Interviewer: What is the target, and where is its site?

Designer: It is a bacterial NifU N-terminal domain-containing protein, from the NIF system of iron-sulfur cluster assembly. An 80-residue minibinder meets a mostly helical site using its second and fourth helices.

Interviewer: The target sequence is: MSEDFDKAMDELQASVIEDARKIYSEKVIERWLNPKYMGEMENPQGYGKVTGTCGDTVQIFLRADNNKIIDARFITDGCATTIAAGCMACELAMGKPLKEAFKITKDIILEELGGLPEESIHCALLASDTERERCKV

The starting binder is: RRRLLRELEEILRKYRSMMRKGDPFRRFIIRIVLAEEGEDADAENASEEELIRRLMRAALRMSDREIRRLMRVIMRIAQL

Here is the predicted structure of the unmutated complex.
């Protein structure tokens, strides 16, 4: 029973990933399934939260030392592309001076992810907007 | 056990709107329902509410570990 169930779940999950590969780049898939920077941060020095028109919310937490970003985290209730975009926003911010993180745009995130379908482009904008918002904390 | 089944139902109802015909999520939910119900089952025309009820009925035969894994798989499908 449990071995048959686990096999069925493995096959279903593989089918889901196969469908996703028809639409999304390997860079999106990797960051969706294993989002390296996902999580909250206690007492962040920078914090941003943006809710897009789609209803998805992205939150980004930053910690800087000597004007360089040493830790970045994100959480979201959004879809796979929002997860991947939030993860990429954190990844690109790591090691940068705070002023350089402001320059992480929607287009930069899109390029690094290998593109997104037209209906998903707003996820990159949401992530870049959230990253810019963090300066107000 | 009872709390875990409630959590599963809450997840299913959160994504109820994605069980409409034409939605990729619906297709995967139907595959799970048919796999658990067996050979002669059909769900092509089932309502979203009916799919939830049938999946919850199937979950009564699952262990806690299986229910937790099912919830994780459902969440990944919903993220597509």
């Amino acid at each position: 029973m449990s071995e048959d169930f686990d096999k069925a779940m493995d096959e279903l999950q593989a089918s889901v990933i196969e469908d996703a590969r028809k639409i999304y780049s390997e860079k999106v898939i990797e960051r969706w399934l294993n989002p390296k920077y996902m999580g909250e941060m206690e007492n962040p020095q920078g914090y941003g939260k943006v809710t897009g028109t789609c209803g998805d919310t992205v939150q980004i937490f930053l910690r800087a030392d000597n004007n360089k970003i040493i830790d970045a985290r994100f959480i979201t209730d959004g879809c796979a592309t929002t997860i991947a975009a939030g993860c990429m926003a954190c990844e690109l911010a790591m090691g940068k001076p705070l002023k350089e993180a402001f320059k992480i745009t929607k287009d930069i995130i899109l390029e690094e992810l290998g593109g997104l379908p037209e209906e998903s482009i707003h996820c990159a904008l949401l992530a870049s907007d959230t990253e810019r918002e963090r300066c107000k904390v | 056990r009872r709390r875990l089944l409630r959590e599963l139902e809450e997840i299913l109802r959160k994504y109820r709107s994605m069980m409409r015909k034409g939605d990729p999520f619906r297709r995967f939910i139907i595959r799970i329902v048919l796999a658990e119900e067996g050979e002669d089952a059909d769900a092509e025309n089932a309502s979203e509410e009916e799919l939830i009820r049938r999946l919850m009925r199937a979950a009564l035969r699952m262990s806690d570990r299986e229910i937790r894994r099912l919830m994780r798989v459902i969440m990944r499908i919903a993220q597509l």

Designer: Every structure and binding verdict here is computed, not measured.

Interviewer: Which way does binding move with methionine in place of Val73 and isoleucine in place of Gln79? Val73 touches target Met9 and Leu12; Gln79 hydrogen-bonds to target Trp32 and Ala80.

Designer: Sharply downward, the prediction says, with no reliable pose. Losing glutamine's bond to Trp32 may matter, but neither swap is isolated.

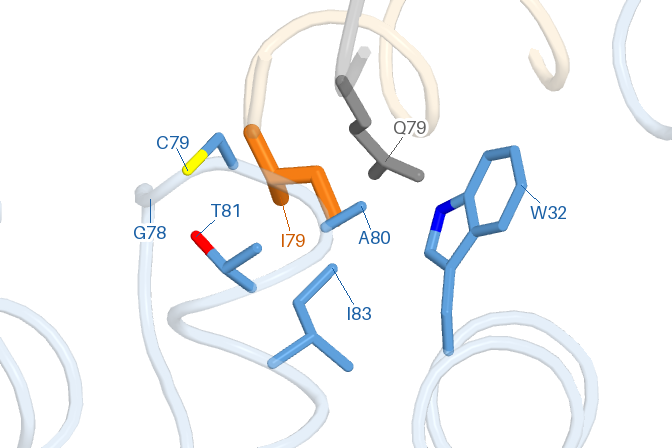
Isoleucine (orange) in place of Gln79 (gray), overlaid on the starting pose, with target Trp32, Cys79 and Ala80 in blue. Only one of the repeated predictions is pictured each time, with dashes for its possible hydrogen bonds; the description keeps to bonds found in a majority of the models.

Interviewer: How do you rate leucine alone in place of Val73?

Designer: Positive for predicted affinity, so this becomes the running best. Leucine keeps target Met9 and Leu12 and adds Gln13, its extra carbon probably filling space between the helices.

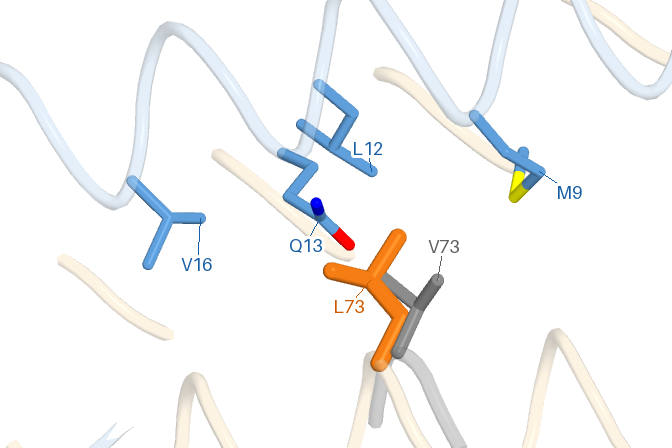
Leucine in place of Val73, with target Met9, Leu12 and Gln13.

Interviewer: Classify asparagine in place of Arg27, which pairs with target Asp19, plus tyrosine in place of Leu80, which touches target Ala20 and Trp32.

Designer: Predicted binding decreases. Tyrosine adds target Val16, Asp19 and Tyr24, but the salt bridge disappears and helix 2's contacts shift, perhaps outweighing that gain.

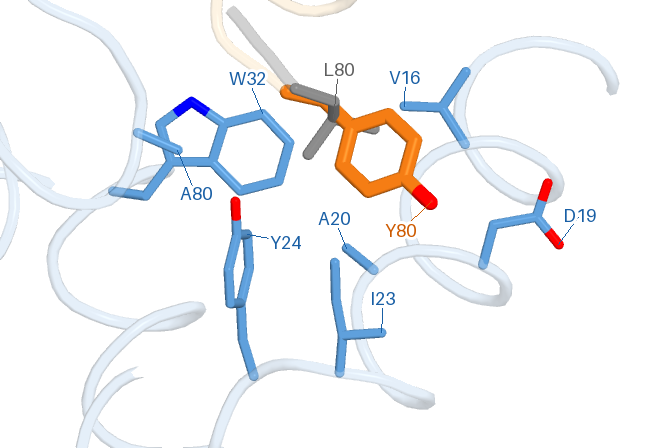
Tyrosine in place of Leu80, with target Ala20, Tyr24 and Trp32.

Interviewer: Where does binding go with methionine in place of Leu80 and threonine in place of Arg31, which touches target Leu12 and hydrogen-bonds to Ser15?

Designer: It is predicted to stay about level. Threonine loses those contacts, while methionine adds target Val16, Asp19 and a backbone bond to Tyr24, possibly compensating.

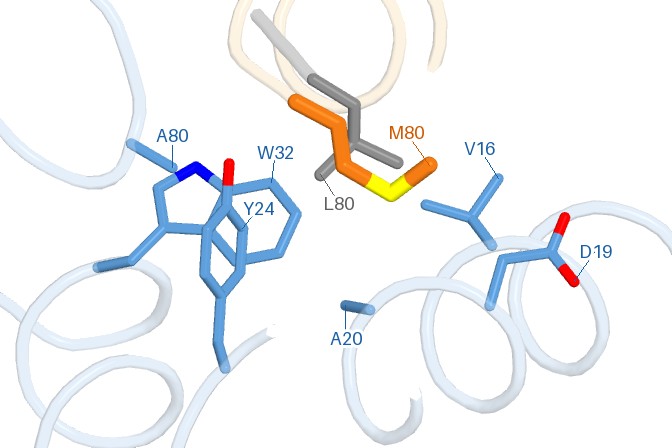
Methionine in place of Leu80, with target Val16, Asp19 and Tyr24.

Interviewer: Rate alanine alone in place of Arg31.

Designer: Null for predicted affinity, most likely. Alanine only grazes target Leu12, so arginine's bond to Ser15 seems dispensable.

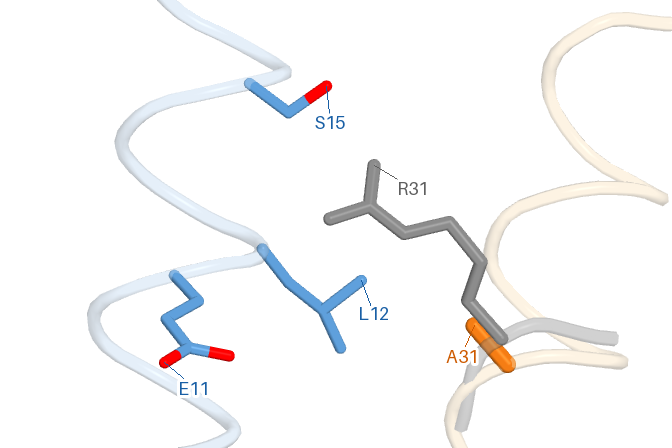
Alanine in place of Arg31, with target Leu12 and Ser15.

Interviewer: Classify methionine in place of Leu80 with asparagine in place of Leu73, which meets target Met9, Leu12 and Gln13.

Designer: Modelled binding is essentially unchanged. Asparagine lets go of Gln13, while methionine gains target Val16 and Asp19; the effects may cancel.

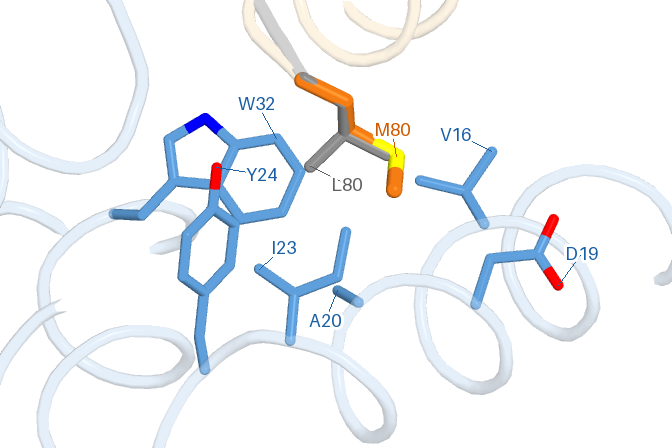
Methionine in place of Leu80, with target Val16, Asp19 and Trp32.

Interviewer: What direction follows from glutamate in place of Leu80 and lysine in place of Glu66, which rests against target Phe5?

Designer: Steeply downward for predicted binding, and the pose is uncertain. A charge may be unwelcome beside target Ala20 and Trp32, though lysine could contribute.

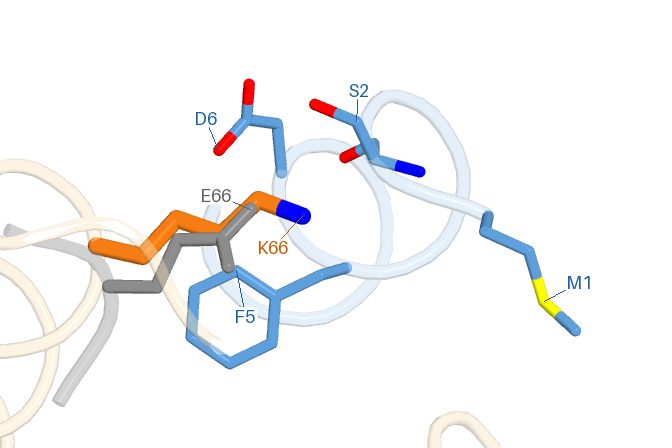
Lysine in place of Glu66, with target Phe5 and Asp6.

Interviewer: Rate aspartate in place of Glu66 with valine in place of the binder's Ile32, which contacts target Met9 and Leu12.

Designer: Roughly null for computed affinity. Both new residues touch target Phe5, and aspartate nears the like-charged target Asp6. Rearranged packing along helix 2 may offset any repulsion.

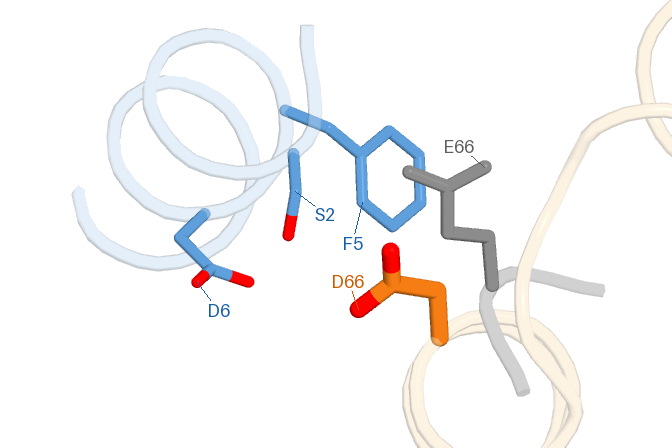
Aspartate in place of Glu66, with target Phe5 and Asp6.

Interviewer: Classify isoleucine in place of both Glu66 and Gln79, the partners of target Phe5 and Trp32 respectively.

Designer: Predicted binding is greatly decreased, with no trustworthy pose. Both designs carrying Ile79 fare badly, suggesting glutamine's hydrogen bond matters, although each has a second swap.

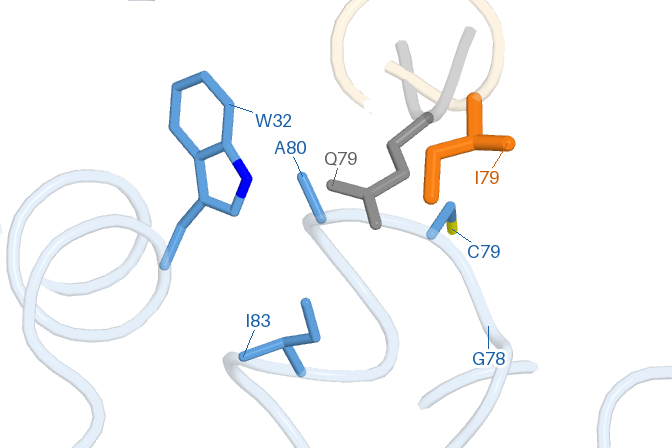
Isoleucine in place of Gln79, with target Trp32, Ala80 and Ile83.

Interviewer: Does binding move with methionine in place of Phe28 and tyrosine in place of Arg76? Phe28 covers target Leu12, Ser15 and Val16; Arg76 lies against target Trp32 and Leu33, bonding to the latter's backbone.

Designer: Hardly, by prediction. Methionine settles on target Met9 and Leu12. Tyrosine keeps arginine's packing without the hydrogen bond, hinting that packing suffices there.

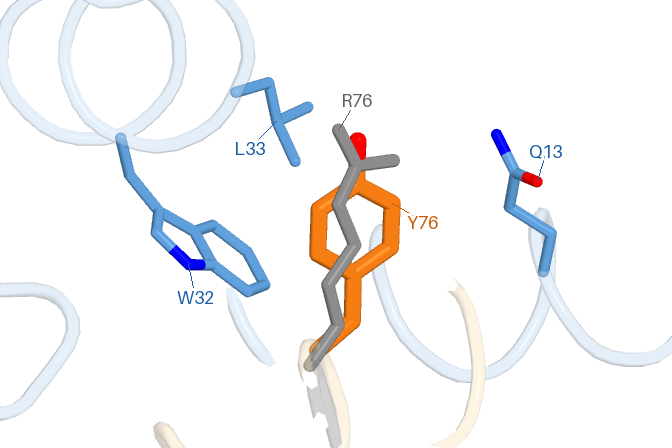
Tyrosine in place of Arg76, with target Trp32 and Leu33.

Interviewer: Rate lysine in place of Pro24, which has no steady partner, with leucine in place of Glu36, which grazes target Met1 and Phe5.

Designer: Positive for predicted affinity, and both join the running best. Leucine packs against Phe5, a plausible nonpolar match, while lysine just brushes target Asp19. Either could contribute.

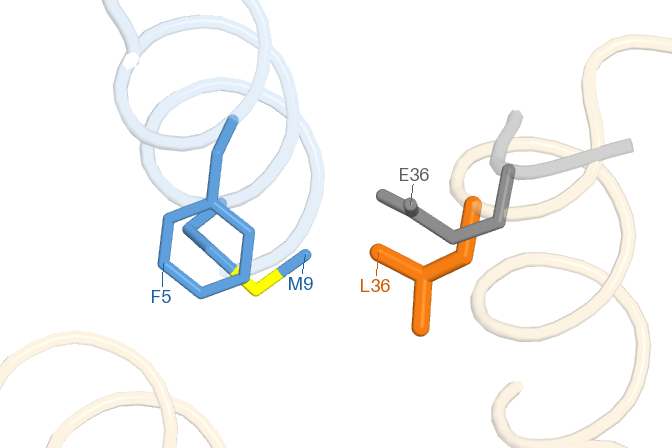
Leucine in place of Glu36, with target Phe5 and Met9.

Interviewer: Classify phenylalanine in place of that Leu36, plus isoleucine in place of Arg65, which forms a salt bridge with target Asp6.

Designer: Expected binding decreases. Phenylalanine still meets target Phe5, but isoleucine makes no lasting contact, so the lost charge pair is the likelier cause.

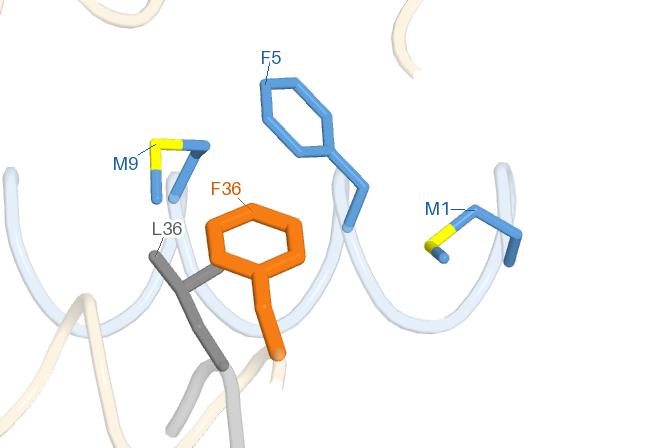
Phenylalanine in place of Leu36, with target Phe5 and Met9.

Interviewer: Which way with tryptophan in place of Phe28, now on target Ser15 and Val16, and alanine in place of Arg76, now on target Gln13, Trp32 and Leu33?

Designer: Downward for modelled binding. Tryptophan adds target Leu12 and Asp19, but alanine scarcely reaches Trp32 and Leu33, probably leaving that patch uncovered.

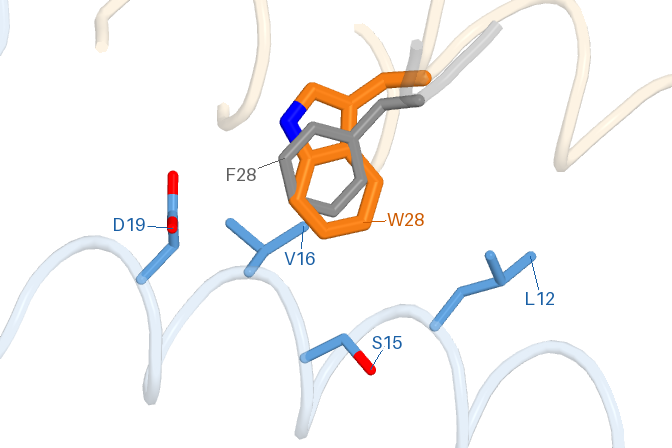
Tryptophan in place of Phe28, with target Leu12, Ser15 and Val16.

Interviewer: Rate tryptophan in place of that same Arg76, with lysine in place of Leu34, which has no steady target contact.

Designer: Positive for predicted affinity; both carry forward in the running best. Tryptophan lies across target Gln13, Trp32 and Leu33, and binder Arg69 gains a hydrogen bond to Gln13. Lysine stays off the target, so the broad ring is the likelier contributor, though it is not isolated.

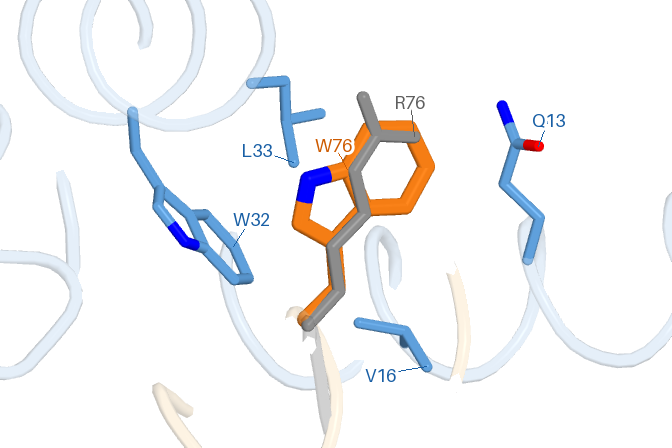
Tryptophan in place of Arg76, with target Gln13, Trp32 and Leu33.

Interviewer: Classify tryptophan in place of Leu70, which lightly touches target Phe5 and Met9.

Designer: Computed binding is greatly decreased. Tryptophan contacts Phe5, while binder Arg69 loses its hold on that ring. The bulk probably disturbs neighbouring packing.

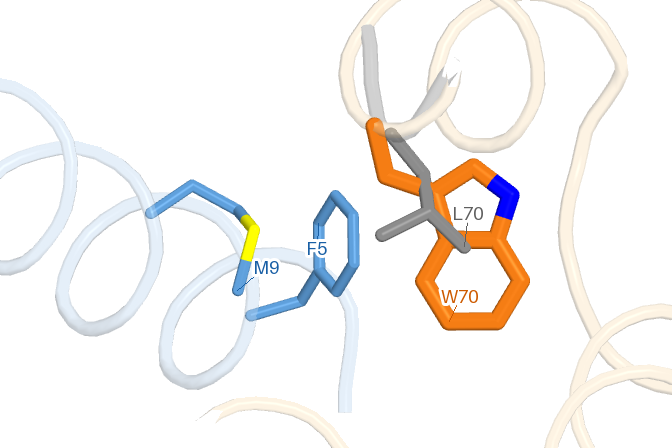
Tryptophan in place of Leu70, with target Phe5 and Met9.

Interviewer: Where does binding head with tryptophan in place of Phe28, still on target Ser15 and Val16, and phenylalanine in place of Leu73, now on target Leu12 and Gln13?

Designer: Downward, as modelled. Both rings reach further, phenylalanine to target Met9 and Val16, but binder Arg31 and Arg69 lose hydrogen bonds. Crowding may be responsible.

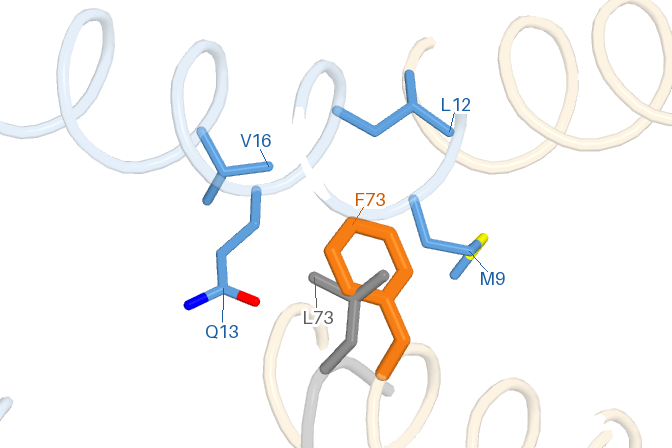
Phenylalanine in place of Leu73, with target Met9, Leu12 and Gln13.

Interviewer: Rate tryptophan in place of Leu73 with threonine in place of Arg65, the partner of target Asp6.

Designer: Strongly negative for predicted affinity. The salt bridge goes, and tryptophan leaves target Leu12 while reaching Val16 and Ile17 and bonding to Gln13. Both lost charge and excess bulk may count.

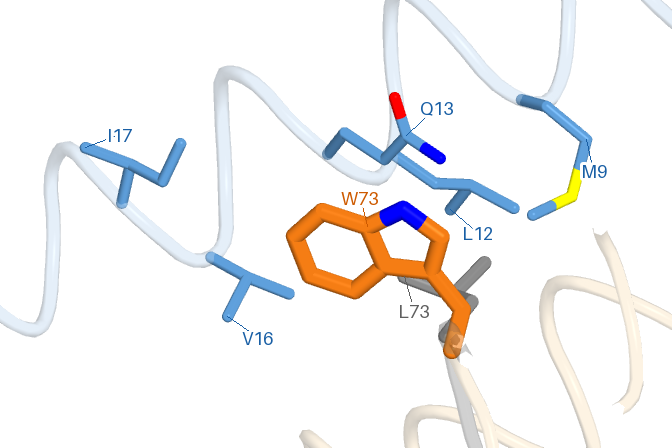
Tryptophan in place of Leu73, with target Gln13, Val16 and Ile17.

Interviewer: Classify asparagine in place of Lys24, which brushes target Asp19.

Designer: Predicted binding is about unchanged, so lysine stays. Asparagine touches just as lightly, suggesting that charge matters little here.

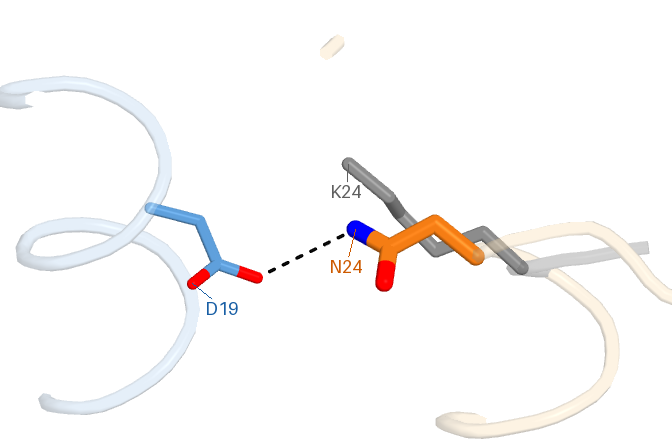
Asparagine in place of Lys24, with target Asp19.

Interviewer: Which design is best overall?

Designer: The one carrying Lys24, Lys34, Leu36, Leu73 and Trp76, predicted to bind far better than the start, with a confidently modelled interface.

Its sequence is: RRRLLRELEEILRKYRSMMRKGDKFRRFIIRIVKALEGEDADAENASEEELIRRLMRAALRMSDREIRRLMRLIMWIAQL

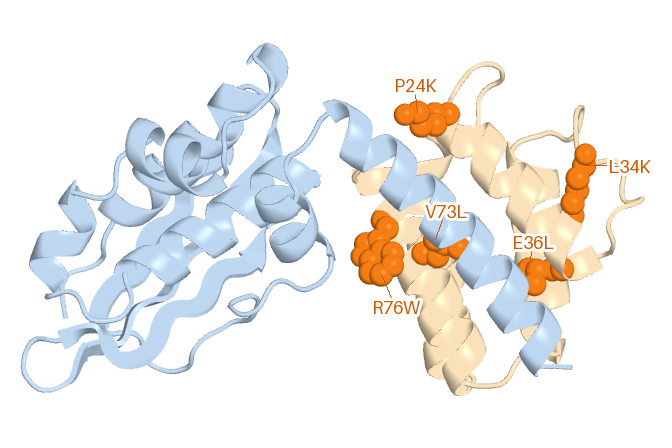
The final complex, target pale blue and binder pale orange, with side chains that differ from the start as orange spheres.

Interviewer: What does this target want from a binder?

Designer: The predictions favor leucine at binder position 73, against target Leu12 and Gln13. From paired swaps, they also favor leucine at 36 against target Phe5, tryptophan at 76 over target Trp32 and Leu33, Arg65 paired with target Asp6, and Gln79 hydrogen-bonded to Trp32. Binder Arg69 bridges target Asp6 and Asp10, though it is never varied. Position 80 accepts leucine or methionine, while 24 and 31 look tolerant.

They disfavor tryptophan at 70 and, less certainly, aromatic rings at 73, alanine at 76, isoleucine at 79 and glutamate at 80. A side chain that touches more of the target does not necessarily fit it better.